The only tryptophan in YhcF, a GntR-family transcriptional regulator from Bacteroidota, sits in a loop among several glutamates. That loop and the helices on either side of it formed the site for a 79-residue minibinder. All structures and changes in binding described here were computed, and none was measured.

Target sequence, possibly one domain of the protein: MMHFENSSQAIYLQIVEYVCEQIIRGEWTEGEKIPSVRELGVALEVNPNTVMRSYEVLKNEQIIFDKRGIGNFVDLEGSERALRYLQKEFTSKALPQVFKTLYLLKMDLEDLKKPFDAFKKKYPTE

Starting binder: MTERERLERLLRRARRRIRLREATIAKLRARLARRAEASGGRPTPDDRALQAWIRLYQEHNAKDEALVRELERRLRELQ

Predicted structure:
């Protein structure tokens, strides 16, 4: 489950990223029904209106779609679009902070190669 | 990629989805149990929402379990 803590990002955007993560990790697959606004709100302990706003962003990004009277579903190209969304958010928001930290600590990009290679060996991919 | 390798990849992916969903179901059930203790056992609309999520995942896992059985059958046929 997702934990909302000392993040500068608005809660509804954190929920957008949570949904994208479920899709790219494969827990929610293309064409499958996903939890309703209420179901997700209860589980994450978040106001349903905030989840609704998150689902509107996801629909606008064509990551999910609504079937009238039935629910929300992962778009048939939803995994690719979710990945691109997360890559764009990482590149635009997280990566500049990483670069600033590396610069201030007098570290080089090459210093990240070994730690990242080690991480990939431990992180389950399939 | 060979047909065997393709089927094996699909099988690993389906099994992984089942495991991920089972973990979430377990968390949701644990939460429902704690809520029942606090509320004296009467289900609320929030409890029904969590139960609905569990049923959704059970439905998805039933499809993936059927897929696993079919993929296992096809892999045996390639032997």
């Amino acid at each position: 489950m997702m934990h909302f803590e000392n993040s500068s990002q608005a809660i509804y955007l954190q929920i957008v990223e949570y949904v994208c993560e479920q899709i790219i990790r494969g827990e929610w697959t293309e064409g499958e029904k996903i939890p309703s606004v209420r179901e997700l709100g209860v589980a994450l302990e978040v106001n349903p209106n905030t989840v609704m706003r998150s689902y509107e962003v996801l629909k606008n990004e064509q990551i999910i779609f609504d079937k009238r009277g039935i629910g929300n579903f992962v778009d048939l190209e939803g995994s690719e679009r979710a990945l691109r969304y997360l890559q764009k958010e990482f590149t635009s928001k997280a990566l500049p902070q990483v670069f600033k930290t590396l610069y201030l600590l007098k570290m080089d990009l090459e210093d990240l190669k070994k730690p990242f290679d080690a991480f990939k060996k431990k992180y389950p991919t399939e | 990629m060979t047909e065997r390798e393709r089927l094996e990849r699909l099988l690993r992916r389906a099994r992984r989805r089942i495991r991920l969903r089972e973990a979430t179901i377990a968390k949701l059930r644990a939460r429902l149990a704690r809520r029942a203790e606090a509320s004296g056992g009467r289900p609320t609309p929030d409890d029904r929402a969590l139960q609905a999520w569990i049923r959704l995942y059970q439905e998805h896992n039933a499809k993936d379990e059927a897929l696993v059985r079919e993929l296992e059958r096809r892999l045996r046929e390639l032997q």

The binder met the target with two helices. Helix 1 ran past the loop that holds the target's E27, W28 and E32, and reached as far as its A43 and E45. Helix 2 lay across the target's K33, I34 and P35 and the helical stretch from R38 to A43. Each mutant was made from the best design so far and compared with it.

## Mutant 1: position 52

The mutation was A52→L, and its predicted classification was strongly affinity-reducing. The alanine, on binder helix 2, had packed against the target's E39. With leucine there, the complex could not be modelled with confidence, so there were no new contacts to compare. A larger, branched side chain may have lacked room beside the glutamate. The alanine stayed.

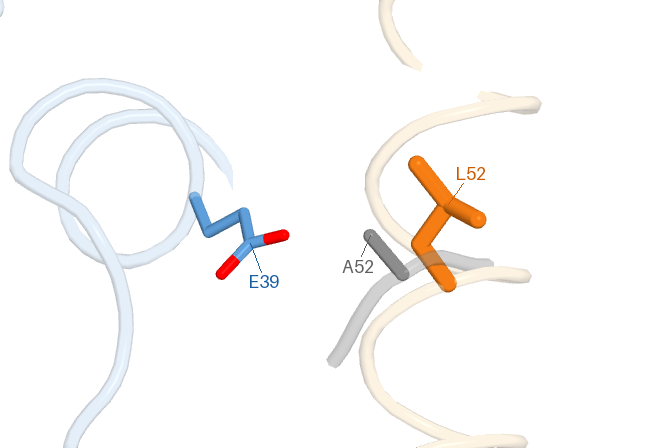
A52→L beside the target's E39, with the old side chain in gray, the new one in orange and target residues in blue. Each close-up shows one of several predicted models, with close polar atoms joined by dashes; a bond that most other predictions lack is treated as absent in the text.

## Mutant 2: position 16

Per the model, R16→V probably enhanced recognition of the target, and by a wide margin. On binder helix 1, the arginine had hydrogen-bonded to the backbone of the target's R25, but this brought two positive charges close together. Valine made no lasting contact in this mutant. The likely reading was that the repulsion had cost more than the hydrogen bond was worth. This mutant became the best design so far.

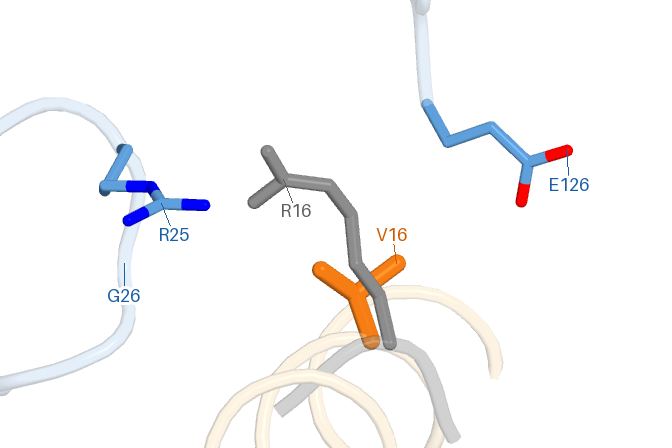
R16→V with the target's R25, G26 and E126.

## Mutant 3: position 56

With L56→M, the binder was expected to bind the target more readily. On helix 2, methionine packed against the same target residues as leucine had: K33, I34 and P35. Elsewhere, the binder's R21 lost its hydrogen bond to the backbone of the target's E27, and the binder's A49 came away from the target's V42.

These contacts did not explain the gain, although an unbranched, flexible side chain may have followed the loop's surface more closely. M56 was carried forward along with V16.

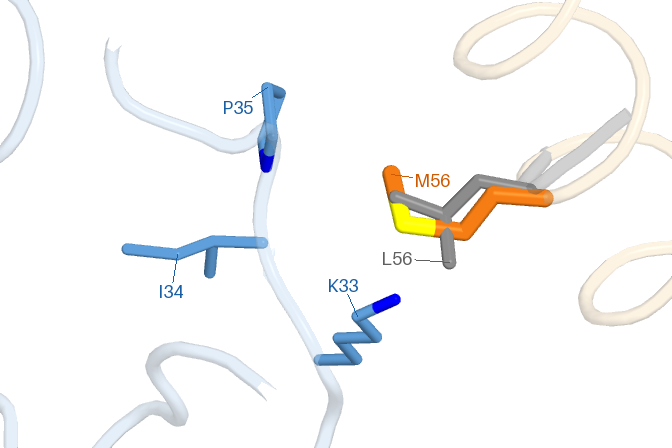
L56→M with the target's K33, I34 and P35.

## Mutant 4: positions 17 and 45

According to the prediction, the R17→S + P45→Y variant bound the target far worse than the best design so far. On binder helix 1, R17 had packed against the target's T29, a contact that the short serine did not keep. On helix 2, P45 had only grazed the target's R38. Tyrosine packed against that arginine, while the binder's A49 lost its own contact with it.

Either the loss at T29 or the bulky ring beside R38 could have been responsible. Neither mutation was kept.

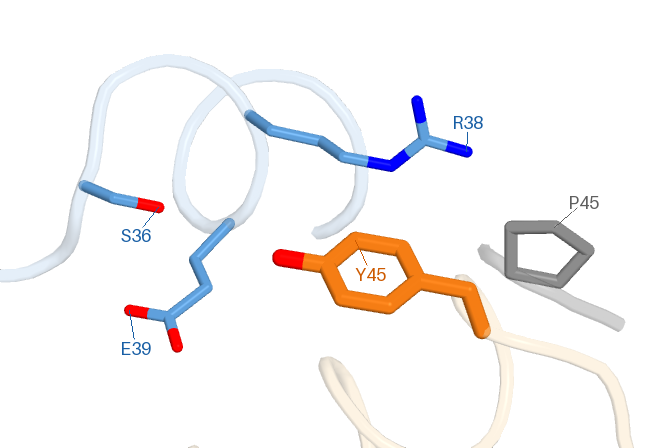
P45→Y with the target's S36, R38 and E39.

## Mutant 5: positions 31 and 46

The pair R31→Q + D46→G was classified in the prediction as affinity-enhancing. On binder helix 1, glutamine preserved the arginine's hydrogen bonds to the backbone of the target's V42 and A43, as well as its packing on A43, but gave up the salt bridge and packing with the target's E45. On helix 2, D46 had formed a salt bridge with the target's R38 and packed against V42, whereas glycine hardly reached either.

Two salt bridges thus disappeared in a design that improved. Exposed ion pairs often contribute little, because water solvates the separate charges well, but that did not account for a gain. The credit could not be divided between the mutations, and both entered the best design so far.

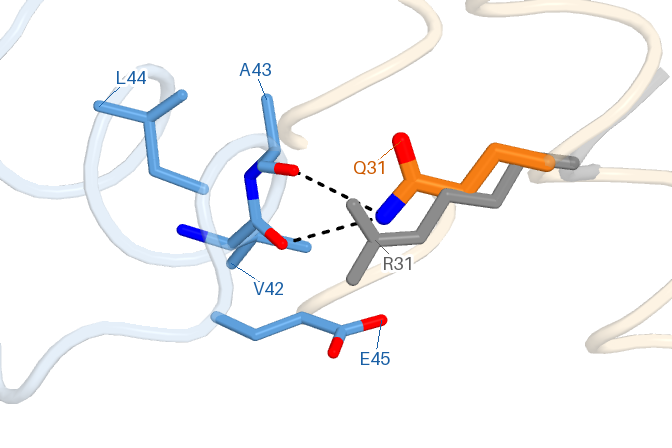
R31→Q with the target's V42, A43, L44 and E45.

## Mutant 6: positions 21 and 50

In the model, R21→V + L50→F probably impaired recognition of the target severely. The binder's R21, on helix 1, had formed a salt bridge with the target's E32, and its L50, on helix 2, had packed against the target's V42 and A43. The double mutant had no reliable placement on the target. Valine could not supply the charge and phenylalanine may have been too large, but their effects could not be separated here. Both were dropped.

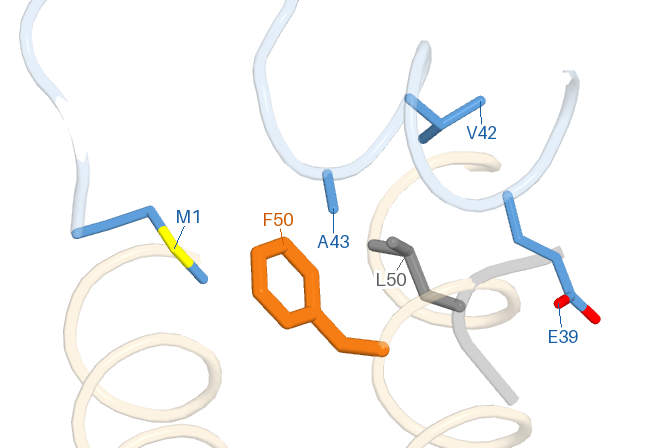
L50→F with the target's M1, E39, V42 and A43.

## Mutant 7: position 20

Carrying L20→K, the binder was predicted to bind the target much less readily. The leucine, on helix 1, had packed against the target's R25 and E27. Lysine kept the E27 contact and hydrogen-bonded to the backbone of R25, but placed its positive charge near that arginine.

This was the arrangement that mutant 2 had removed from position 16. Repulsion probably contributed again, together with the loss of leucine's nonpolar packing on R25. L20 was retained.

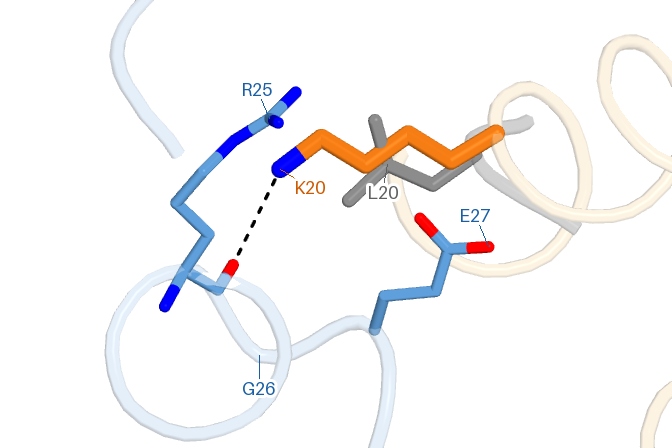
L20→K with the target's R25, G26 and E27.

## Mutant 8: position 21

The R21→Q variant was computed to bind the target far worse than the best design so far. No trustworthy complex emerged once the binder's arginine, the partner of the target's E32, was replaced. Glutamine can donate hydrogen bonds, but it is shorter and uncharged. The result suggested that this salt bridge mattered, unlike the two given up in mutant 5, and that losing it might have sufficed to undo mutant 6. The arginine stayed.

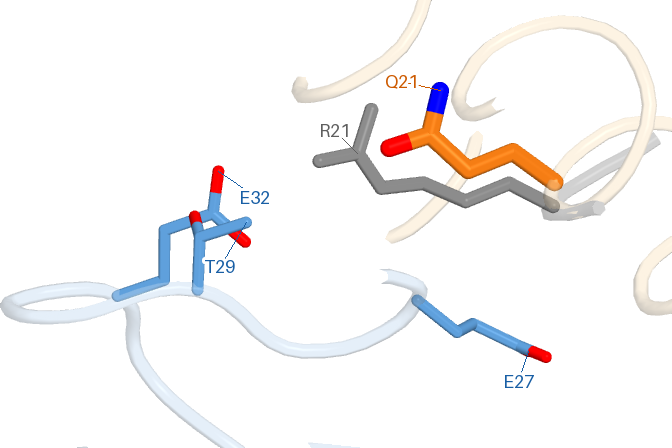
R21→Q, laid onto the earlier design's pose, with the target's E27, T29 and E32.

## Mutant 9: positions 17 and 56

For R17→K + M56→W, the predicted class was strongly affinity-reducing. The binder's R17 had rested on the target's T29, and its M56 on the target's K33, I34 and P35. The mutant's position on the target was too uncertain for new contacts to be read.

Lysine preserved the charge but not arginine's flat guanidinium group, while tryptophan put a large, rigid ring where a flexible chain had been. Either could have disturbed the fit, and neither was adopted.

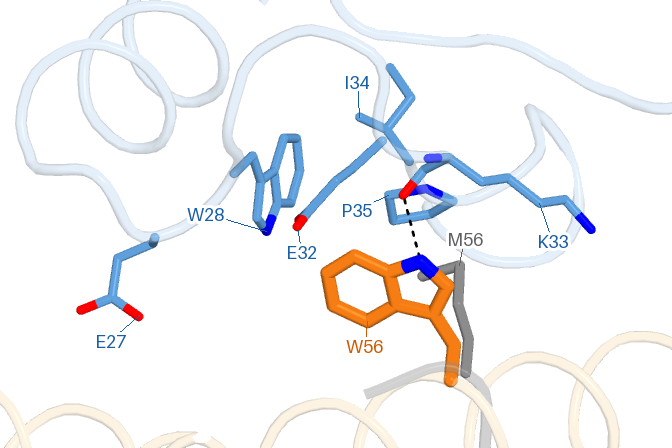
M56→W with the target's E27, W28, E32, K33, I34 and P35.

## Mutant 10: position 50

Going by the model, L50→Y probably weakened recognition of the target a great deal. Tyrosine still packed against the target's V42 and A43, and three contacts appeared along binder helix 2: A49 with the target's V42, A52 with its E39 and Y57 with its W28. On helix 1, however, the binder's Q31 lost its packing on A43 and both of its backbone hydrogen bonds.

The ring may have taken up too much of the small V42–A43 patch that the two binder helices shared, which would also fit the phenylalanine of mutant 6. The added contacts did not compensate, and leucine was kept.

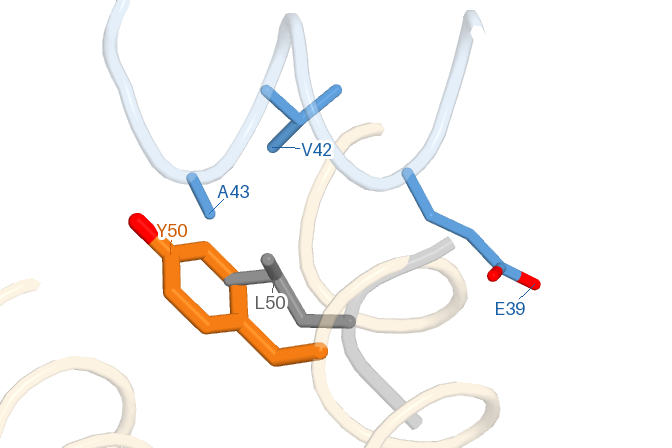
L50→Y with the target's E39, V42 and A43.

## Mutant 11: position 45

Given P45→E, the binder was expected to bind the target about as before. Like the proline, the glutamate on helix 2 only brushed the target's R38. An opposite charge was available nearby, but no salt bridge formed, so the design was left unchanged.

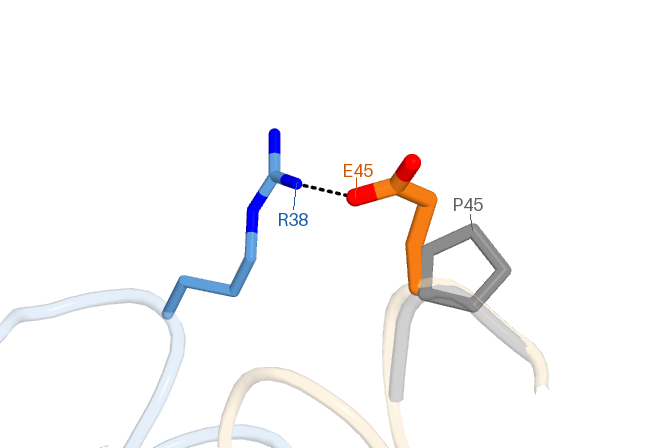
P45→E with the target's R38.

## Mutant 12: position 45 again

By the prediction, the P45→K variant bound the target much as the best design so far did. Lysine also made only glancing contact with the target's R38. Since both charges were tolerated, this binder position probably lay at the solvent-exposed rim, where a flexible side chain could turn away. That left open whether the tyrosine of mutant 4 had done harm by pressing on R38. Proline remained.

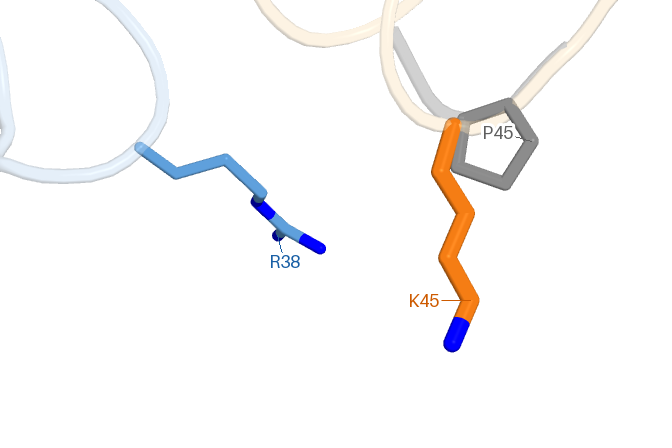
P45→K with the target's R38.

## Mutant 13: positions 56 and 57

The combination M56→F + Y57→L was predicted to be strongly affinity-reducing. On binder helix 2, phenylalanine kept the packing on the target's K33, I34 and P35. Leucine still touched the target's E27, but could not make the tyrosine's hydrogen bonds to E27 and W28.

Contacts along helix 1 shifted too. The binder's R17 moved from the target's T29 to G26, and its L20 lost touch with E27. Its R21 traded the E32 salt bridge for hydrogen bonds to the backbone of G26 and E27. The binder appeared to have reseated on the loop, though neither mutation could be singled out as the cause. Both were discarded.

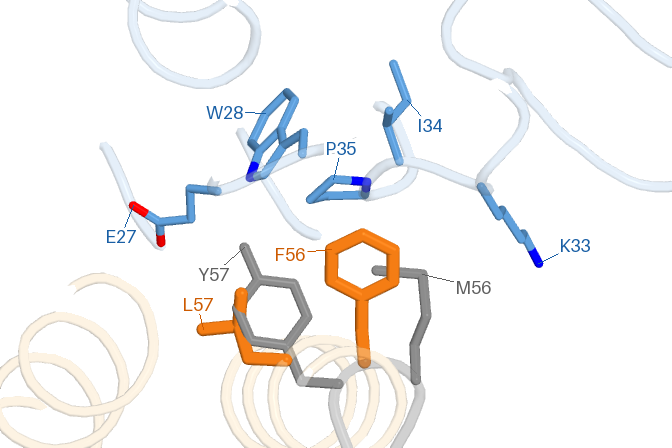
M56→F + Y57→L with the target's E27, W28, K33, I34 and P35.

## Mutant 14: position 19

Per the model, R19→Q probably left recognition of the target intact. On binder helix 1, the arginine had formed a salt bridge with E126, the last residue of the target sequence, and glutamine made no persistent contact. Chain ends are often mobile, which may explain why this pairing was dispensable. The mutation was not carried forward.

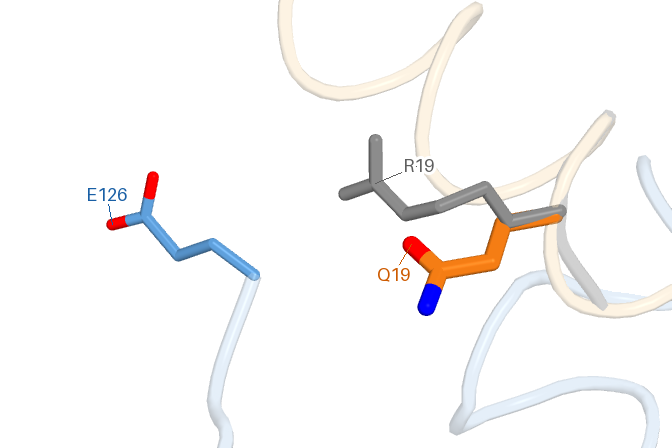
R19→Q with the target's E126.

## Mutant 15: position 21

With R21→M in place, the binder was computed to bind the target far less readily. Methionine offered much of arginine's length but no charge to pair with the target's E32, and again no dependable complex was obtained. Neither a polar nor a long nonpolar substitute had served, which pointed to the charged guanidinium group as the feature that mattered. R21 was kept.

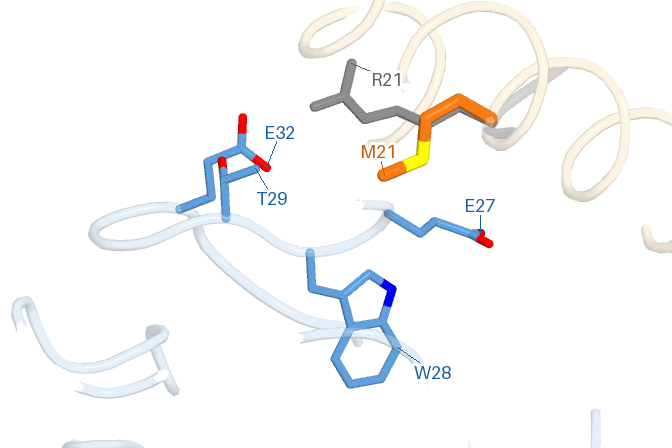
R21→M, laid onto the earlier design's pose, with the target's E27, W28, T29 and E32.

## Mutant 16: position 31

According to the prediction, the Q31→M variant bound the target about as well as the best design so far. On binder helix 1, methionine kept the packing on the target's A43 and lost the hydrogen bonds to the backbone of V42 and A43. Those bonds therefore seemed optional, and their loss alone was unlikely to explain mutant 10. Glutamine stayed.

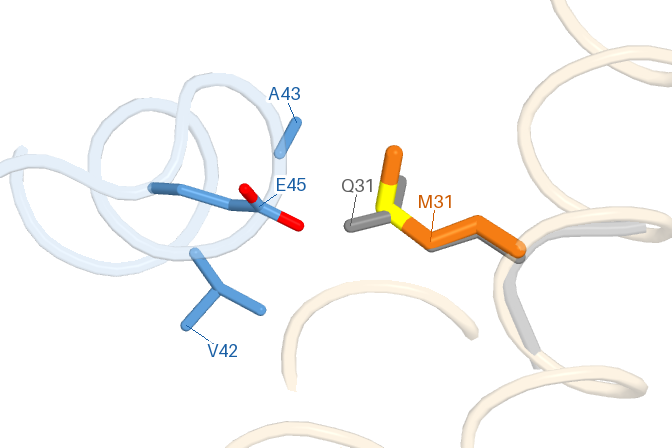
Q31→M with the target's V42, A43 and E45.

## Mutant 17: position 57

The mutation Y57→K was classed as sharply reducing the predicted affinity. The binder's tyrosine had packed on the target's E27 and hydrogen-bonded to both E27 and W28. Although lysine might seem a natural partner for a glutamate, the model found no convincing placement for this mutant. The site probably needed a rigid ring holding a hydroxyl in position, which the leucine of mutant 13 had also lacked. Y57 was retained.

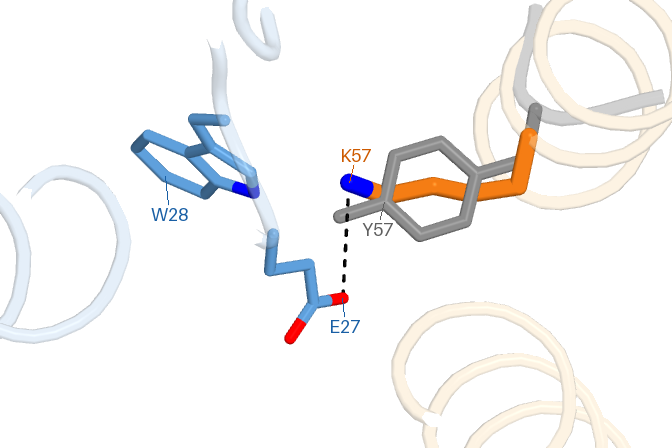
Y57→K with the target's E27 and W28.

## Mutant 18: position 20

In the model, L20→I probably impaired recognition of the target greatly. Isoleucine, on binder helix 1, kept the contact with the target's E27 but no longer packed on R25, while the binder's Y57 gained packing on the target's W28.

The penalty was large for an exchange between isomers. Isoleucine branches closer to the backbone, which changes its reach and suits a helix less well. Both replacements at this position had lost leucine's packing on R25, suggesting that shape mattered as well as charge. Leucine stayed.

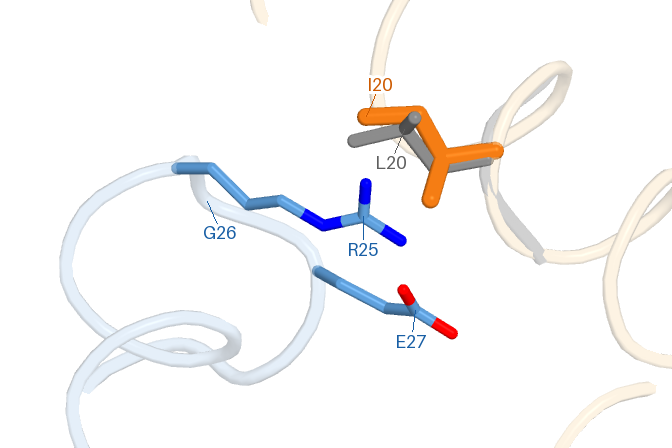
L20→I with the target's R25, G26 and E27.

## Mutant 19: positions 45 and 53

Bearing P45→D + W53→H, the binder was predicted to bind the target less readily. Aspartate, like proline, only skimmed the target's R38. On binder helix 2, W53 had spanned the target's P35, E39, L40 and A43, whereas histidine reached only P35.

The binder's Q31 also lost its hydrogen bond to the target's A43, and its M56 lost contact with K33. In return, the binder's R17 gained packing on the target's G26, A49 gained packing on V42, and R21 gained a hydrogen bond to the E27 backbone. A smaller, more polar ring leaving a nonpolar surface uncovered was a plausible explanation, but neither mutation was tested alone. Neither was kept.

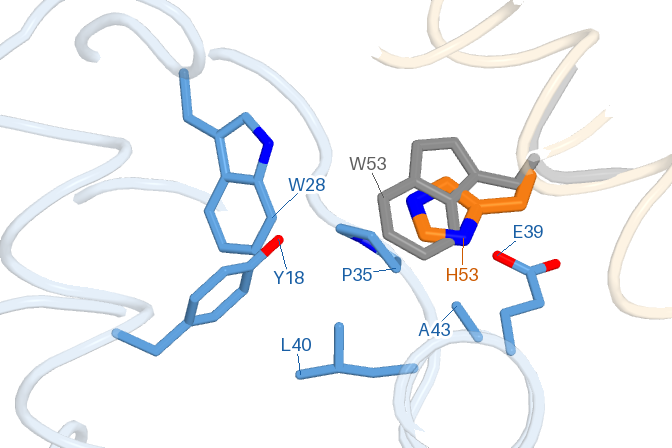
W53→H with the target's Y18, W28, P35, E39, L40 and A43.

## The best design

The overall best was mutant 5, which carried R16→V + R31→Q + D46→G + L56→M. It was predicted to bind far better than the starting design, and its interface was modelled with confidence. In that final model, the binder's V16 packed against the target's E126.

Final binder: MTERERLERLLRRARVRIRLREATIAKLRAQLARRAEASGGRPTPGDRALQAWIRMYQEHNAKDEALVRELERRLRELQ

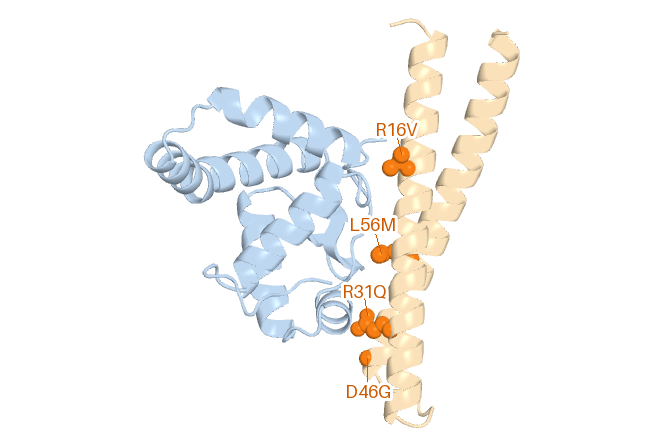
The whole final complex, with the target in pale blue, the binder in pale orange and the side chains that differ from the start as orange spheres.

## What the predictions favored

At the target's acidic loop, the predictions favored an arginine at binder position 21 to pair with E32, and a tyrosine at 57 to hydrogen-bond to E27 and W28. They also favored leucine at 20, packed on the target's R25 and E27. Even isoleucine was a poor substitute there, and positive charge near R25 was best avoided at both 16 and 20.

Along binder helix 2, the preference was for closely fitted nonpolar side chains: leucine rather than an aromatic ring at 50 against the target's V42 and A43, a small alanine at 52, and methionine at 56 over the target's K33, I34 and P35. Tryptophan at 53, covering the target's P35, L40 and A43, and arginine at 17, on its T29, looked worth keeping, although they were changed only in double mutants. The same caveat applied to avoiding aromatic rings at 56.

Binder positions 19, 31 and 45 offered the most freedom. Salt bridges to the target's R38, E45 and E126 could be given up, and extra contacts did not by themselves improve predicted binding. The predictions favored preserving the pairing with E32 and the fit of the central side chains.